Q: What is the target?

A: A WGR domain-containing protein from Burkholderiales, possibly just one domain of it. Its site is a largely helical surface, with hydrophobic residues flanked by charged ones.

Q: Here is the target: MNITSANALSVGKYLLSPLIKLTESGQYAASVSVRSGRGSGTHDRIFRFTPFFATREEATLYALTQGRSFVRQAT

And the starting 73-residue minibinder: MSKKEKKLKKLYKKAAKIGEKEDPFIASIMKSAAKKGKMSEPAIKILTNMVLESDEYSEEMKETFKEALEVMQ

Modelled complex:
């Protein structure tokens, strides 16, 4: 199925897509999908983070800031 | 809108303006926050940490985020 990337962030040739999960405790866990490449040669990596957040918005922001930091280090 | 909220909105807009020159990522986020007139304290802490941990940002940017956090608390 195709997933709409409403919160995705483009950084150069990378696409950062936050992946937010509501945990049993009612807090949100943050991960980020980092997709690189052009056309048919894309690669997709997922990074899971340890902090939990009270809201989806906070978790989304954290995922994007951390994913962006990773992309800057890898270049 | 309260006096505190009006002050924060001005600070968000200021950060957005600085971000247009320094970091489009910050500009986009702070423009949205200014439009809504709100941002949570944890969200401001996340951005403030990012800004203070890097040498890429002006003192004006760093002070803007510090002031926003102070007003919010």
């Amino acid at each position: 199925m195709n997933i709409t990337s409403a919160n995705a962030l483009s950084v150069g040739k990378y696409l950062l897509s936050p992946l937010i999960k509501l945990t049993e405790s009612g807090q949100y866990a943050a991960s980020v999908s980092v997709r690189s490449g052009r056309g048919s040669g894309t690669h997709d990596r997922i990074f899971r983070f340890t902090p939990f957040f009270a809201t989806r918005e906070e978790a989304t922001l954290y995922a994007l800031t951390q994913g962006r930091s990773f992309v800057r280090q890898a270049t | 809108m309260s006096k505190k909220e009006k002050k924060l909105k001005k600070l968000y807009k200021k950060a957005a303006k600085i971000g247009e020159k320094e970091d489009p990522f910050i500009a986009s986020i702070m423009k949205s926050a200014a439009k809504k007139g709100k941002m949570s304290e944890p969200a401001i802490k996340i951005l403030t940490n990012m800004v203070l941990e890097s040498d890429e940002y002006s003192e004006e940017m760093k002070e803007t985020f510090k002031e926003a956090l102070e007003v919010m608390q």

What kind of evidence do we have?

A: Every structure and binding outcome here is a model's prediction, with no assay behind it.

Q: Binder A43, in helix 3, grazes target E58 and L61. Is predicted binding worse or better with A43->V?

A: Far worse. No reliable pose emerges, which suggests too little room for a branched side chain.

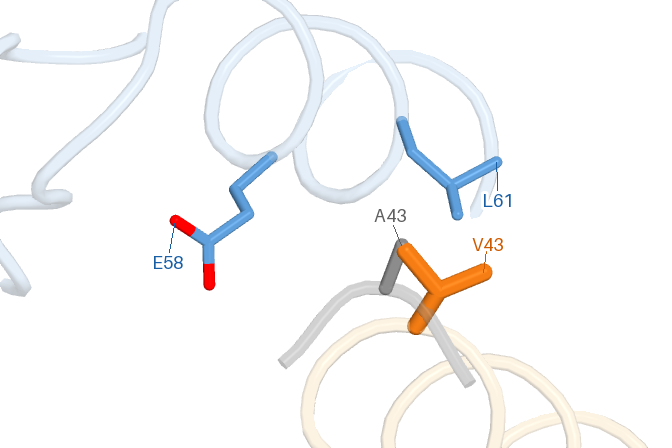
A43->V beside target E58 and L61, with the old side chain gray, the new orange and target residues blue. Dashes in these pictures mark polar contacts in a single prediction; the text counts only contacts that most of the models share.

Q: I46, also in helix 3, rests against target L61, Y62 and T65. Does I46->L cost us anything?

A: Yes, predicted binding falls, and the placement becomes uncertain. Leucine is similarly large and hydrophobic, so isoleucine's shape probably matters.

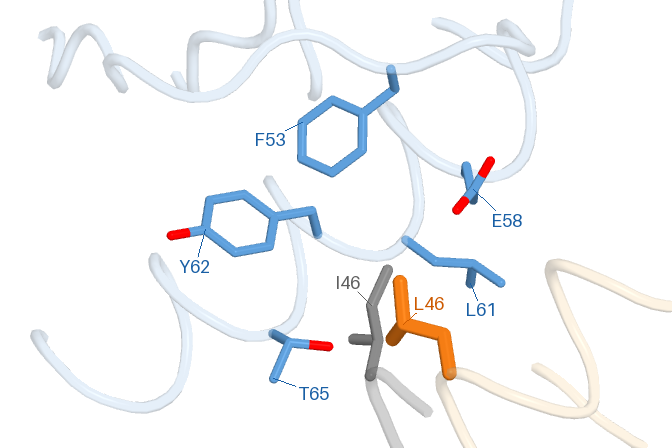
I46->L with target L61, Y62 and T65.

Q: Neighboring L47 leans on target L61. Is the L47->A mutant a weaker or stronger partner?

A: Weaker, the prediction says. Alanine seems too short to reach the target. Binder I46 picks up target E58, but binder S40 loses its hydrogen bond there.

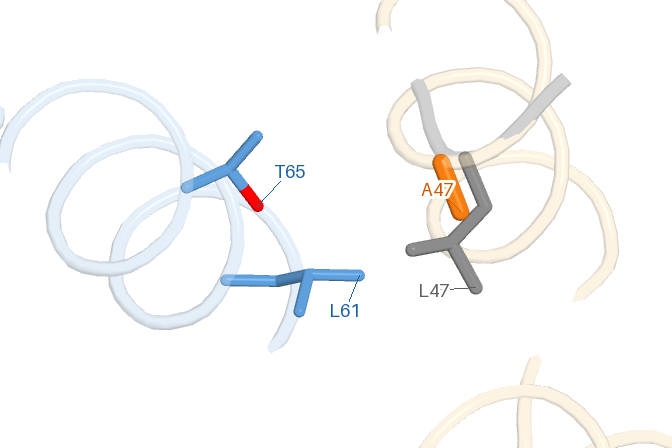
L47->A with target L61 and T65.

Q: Back at I46, against target L61, Y62 and T65, does I46->T raise, lower or preserve predicted binding?

A: It lowers it sharply, leaving no dependable pose. Threonine branches like isoleucine but is smaller and polar, probably a poor match for this patch.

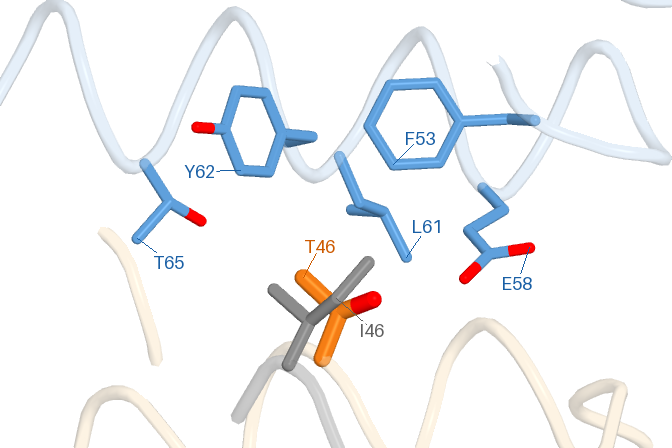
I46->T with target L61, Y62 and T65.

Q: Binder loop residue D23 forms a salt bridge with target R68, while binder I29, A43 and L47 border target L61. How does D23->K/I29->V/A43->L/L47->H compare with the running best, still the start?

A: Its predicted binding is much weaker, with no convincing placement. Charge repulsion or disturbed packing could contribute, but the effects are inseparable.

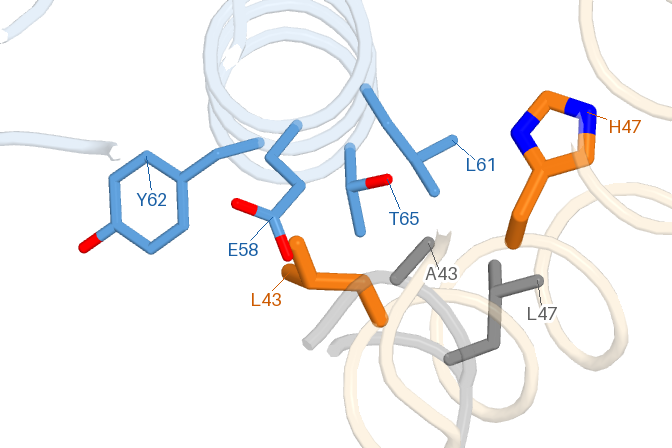
A43->L/L47->H with target E58, L61, Y62 and T65.

Q: E56, in a binder loop, makes a salt bridge with target R72. Assuming E56->L, is binding predicted to drop?

A: No, it stays about level, and E56 is kept. Leucine only brushes target R72, so this bridge looks dispensable.

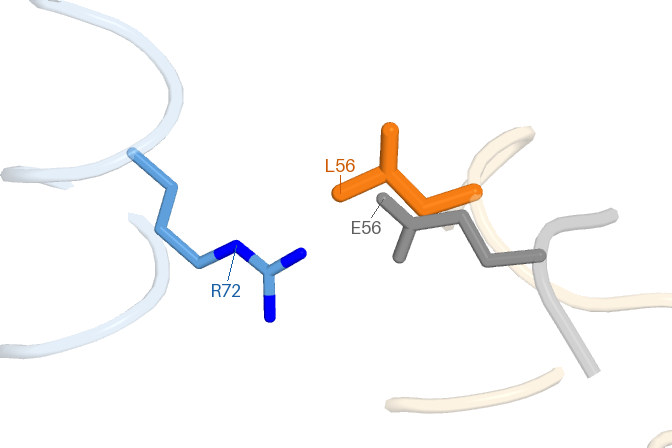
E56->L with target R72.

Q: F25, in binder helix 2, nestles among target L9, L64, T65 and R68. Binder S40 hydrogen-bonds to target E58, and binder I29 and I46 adjoin target L61. Is predicted binding worse or better with F25->M/I29->W/S40->V/I46->V?

A: Far worse, without a trustworthy pose. Losing the ring and hydroxyl may hurt, though no single substitution can be blamed.

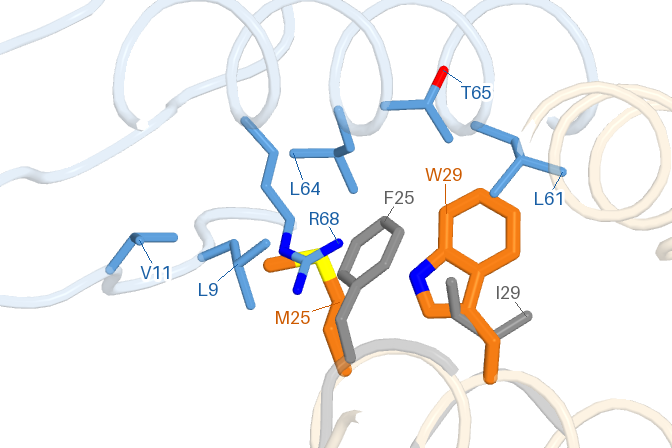
F25->M/I29->W overlaid on the earlier pose, with target L9, L61 and L64.

Q: Does A43->S, at that light contact with target E58 and L61, cost us anything?

A: No, it gains predicted binding and becomes the running best. The contacts are unchanged and don't explain why, though a small polar residue may suit this spot.

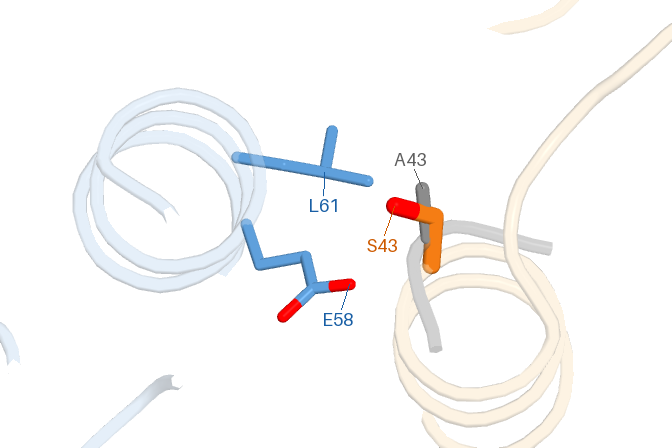
A43->S with target E58 and L61.

Q: Binder D23 and F25 both meet target R68, while binder S40 and P42 meet target E58. Is D23->L/F25->M/S40->V/P42->V a weaker or stronger partner?

A: Much weaker in the prediction, with its position unresolved. Removing a salt bridge, a hydrogen bond and an aromatic ring together is plausibly too much.

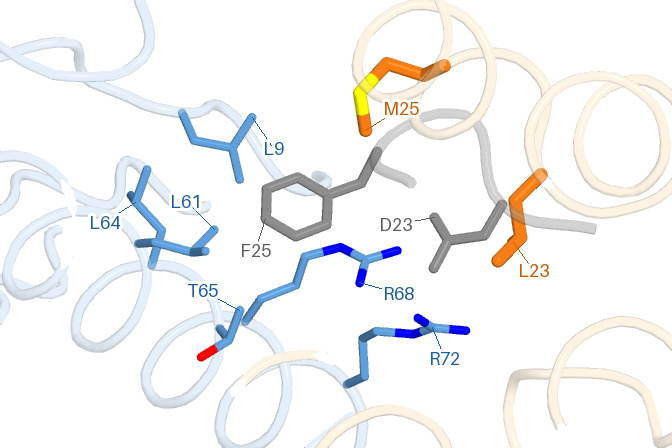
D23->L/F25->M overlaid on the earlier pose, with target L9, R68 and R72.

Q: Binder F25, I46 and M50 surround target T65, and binder S43 skims target E58 and L61. Does F25->W/S43->W/I46->N/M50->Q raise, lower or preserve predicted binding?

A: It lowers it greatly, and no clear pose remains. The tryptophans may crowd the interface while the amides weaken hydrophobic packing.

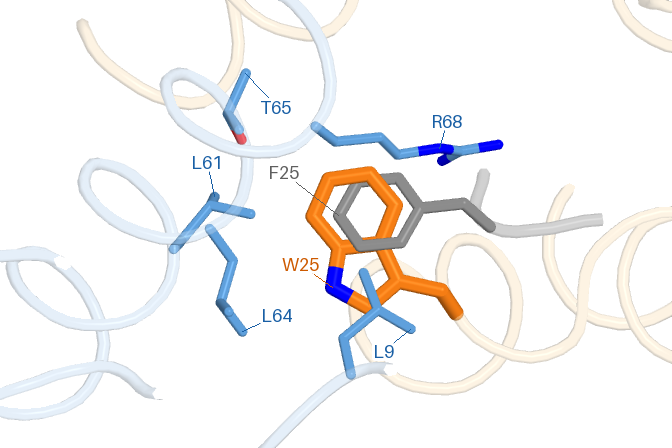
F25->W with target L9, L64, T65 and R68.

Q: Binder D23 pairs with target R68, which binder Y57 grazes. Binder S40 bonds to target E58, and I46 now also reaches target F53. How does D23->Y/S40->N/I46->L/Y57->W compare with the running best?

A: It is predicted to bind far more weakly, with no reliable placement. I46->L is unfavorable alone, and the altered polar contacts may add to that.

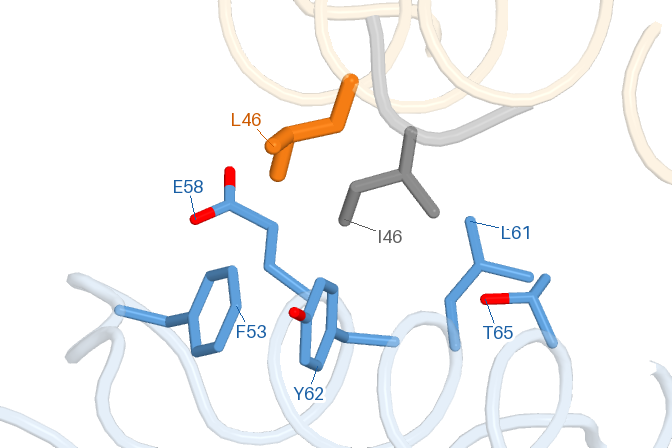
I46->L overlaid on the earlier pose, with target F53, L61, Y62 and T65.

Q: Suppose F25->P replaces the ring lying against target L9, L64, T65 and R68. Is binding predicted to drop?

A: Yes. The binder takes a different pose, with proline contacting only target L9. The ring probably helps set the orientation, though proline may also alter the helix.

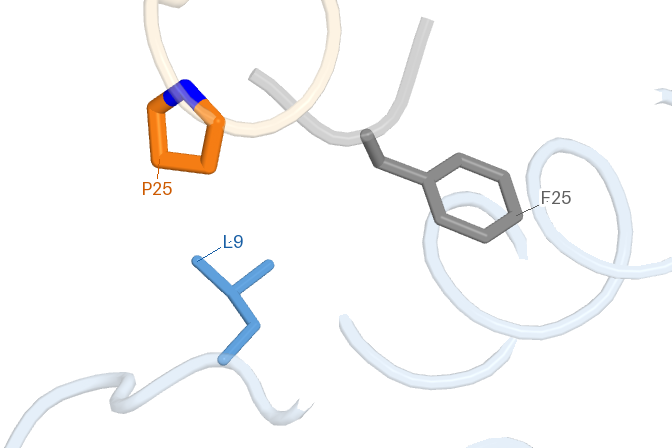
F25->P with target L9, the old binder overlaid on the new pose.

Q: E56->D shortens the acid paired with target R72. Is predicted binding worse or better?

A: Neither; it is about the same, so E56 stays. Aspartate keeps the bridge and lies against the arginine, again suggesting a tolerant position.

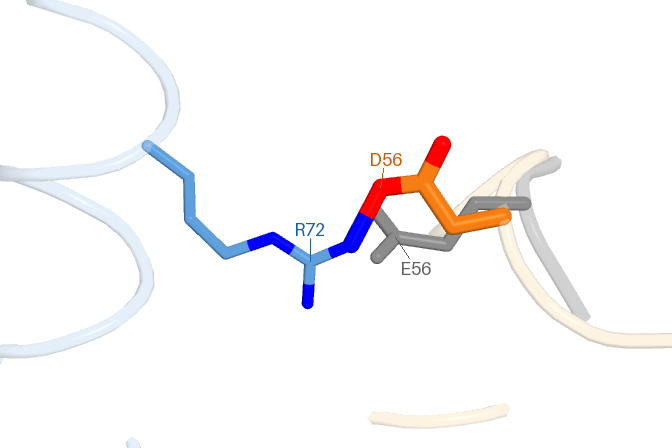
E56->D with target R72.

Q: P42, in binder helix 3, sits against target E58. Does P42->Q cost us anything?

A: No, predicted binding improves, making this the running best. Glutamine contacts target F53 as well as E58, so its longer reach probably helps.

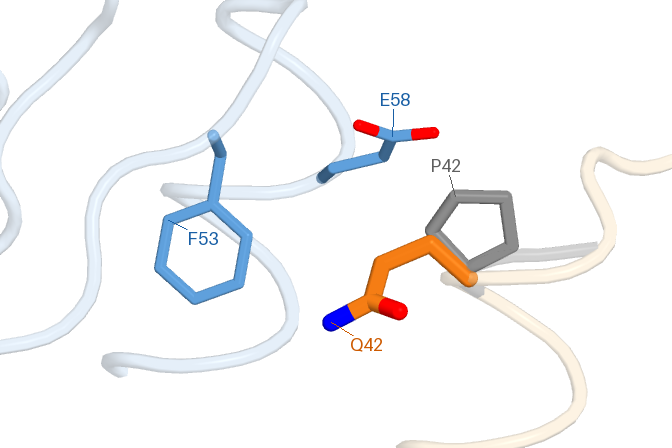
P42->Q with target F53 and E58.

Q: That glutamine touches target F53 and E58, whereas binder A15, in helix 1, and P24 and I26, in helix 2, make no lasting contact. Is A15->L/P24->W/I26->V/Q42->R a weaker or stronger partner?

A: Stronger, as predicted by the model, and all four carry forward. R42 keeps both contacts and hydrogen-bonds to the backbone of target F52. The other three still lack steady contact, yet binder F25, S28 and I29 now meet target I3. Either gain could matter; no substitution is isolated.

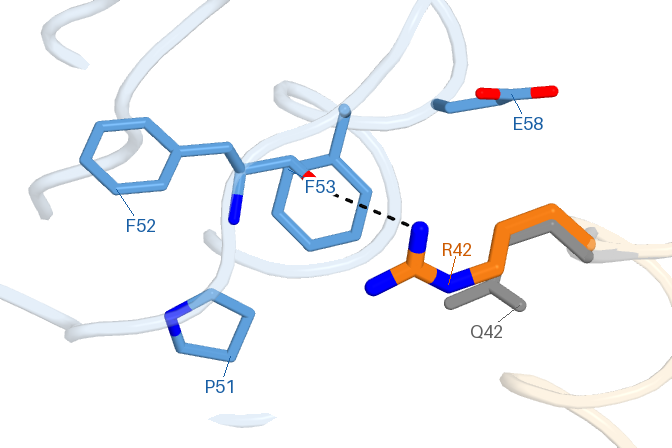
Q42->R with target F52, F53 and E58.

Q: Binder I29 now touches target I3, and R42 bonds to target F52; binder V26 and E70 make no stable contact. Does V26->I/I29->T/R42->Q/E70->K raise, lower or preserve predicted binding?

A: It lowers it steeply. Q42 retains target F53 and E58 but lacks the backbone bond. Packing against target I3 disappears, as does binder S32's hydrogen bond to target N2. Binder F25 gains target L61 and T29 grazes it, apparently too little compensation.

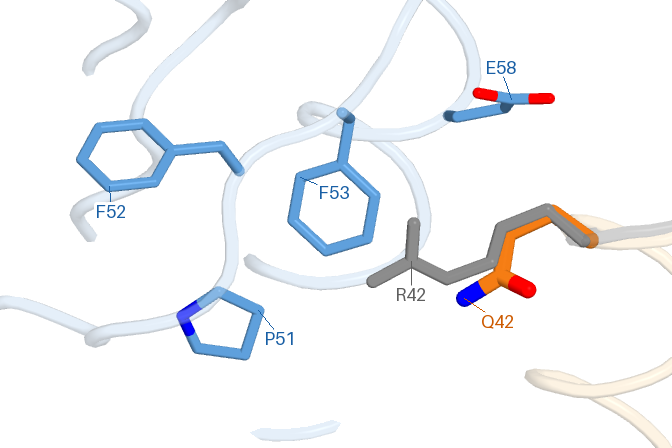
R42->Q with target F52, F53 and E58.

Q: Binder I29, S32 and R42 engage target I3, N2 and F52 respectively, while binder I44 has no steady partner. How does I29->T/S32->K/R42->M/I44->L compare with the running best?

A: Its predicted binding is weaker. M42 keeps target F53 and E58 without the backbone bond, K32 leaves target N2, and binder S28 and T29 lose target I3. These losses probably outweigh added packing by binder F25 and E56.

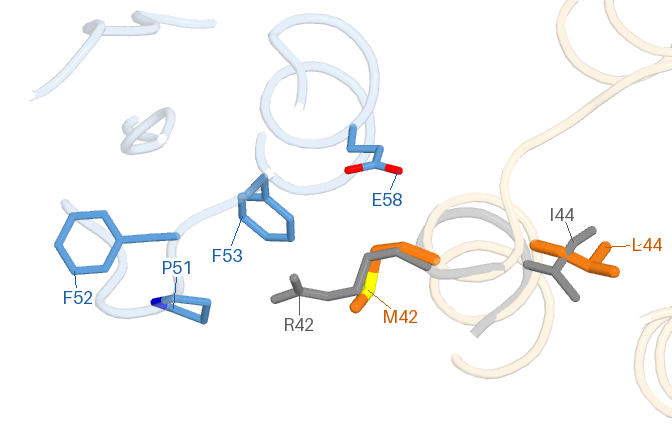
R42->M/I44->L with target F52, F53 and E58.

Q: Which design is best overall?

A: The one carrying A15->L/P24->W/I26->V/P42->R/A43->S. It is predicted to bind far better than the start, with a confidently modelled interface.

Its sequence: MSKKEKKLKKLYKKLAKIGEKEDWFVASIMKSAAKKGKMSERSIKILTNMVLESDEYSEEMKETFKEALEVMQ

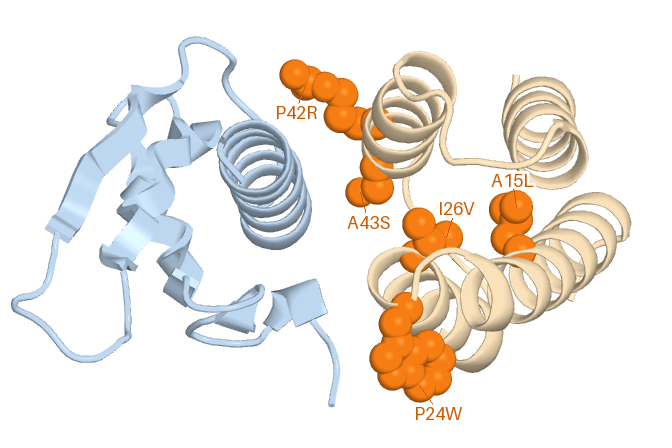
The final complex, target pale blue and binder pale orange, with side chains that differ from the start as orange spheres.

Q: What does this target want from a binder?

A: The predictions favor a hydrophobic center: phenylalanine at binder position 25 against target L9, L64, T65 and R68, isoleucine at 46 against target L61, Y62 and T65, and leucine at 47. Position 43 does best as a small serine. Position 42 favors a long side chain reaching target F53, with arginine adding a backbone hydrogen bond.

Combined substitutions suggest, less firmly, keeping binder I29 and S32 against target I3 and N2, binder D23 near target R68, and binder S40 at target E58. Binder position 56 is forgiving. The predictions argue against bulk at 43, proline at 25, shortening 47, and reshaping 46 or making it polar.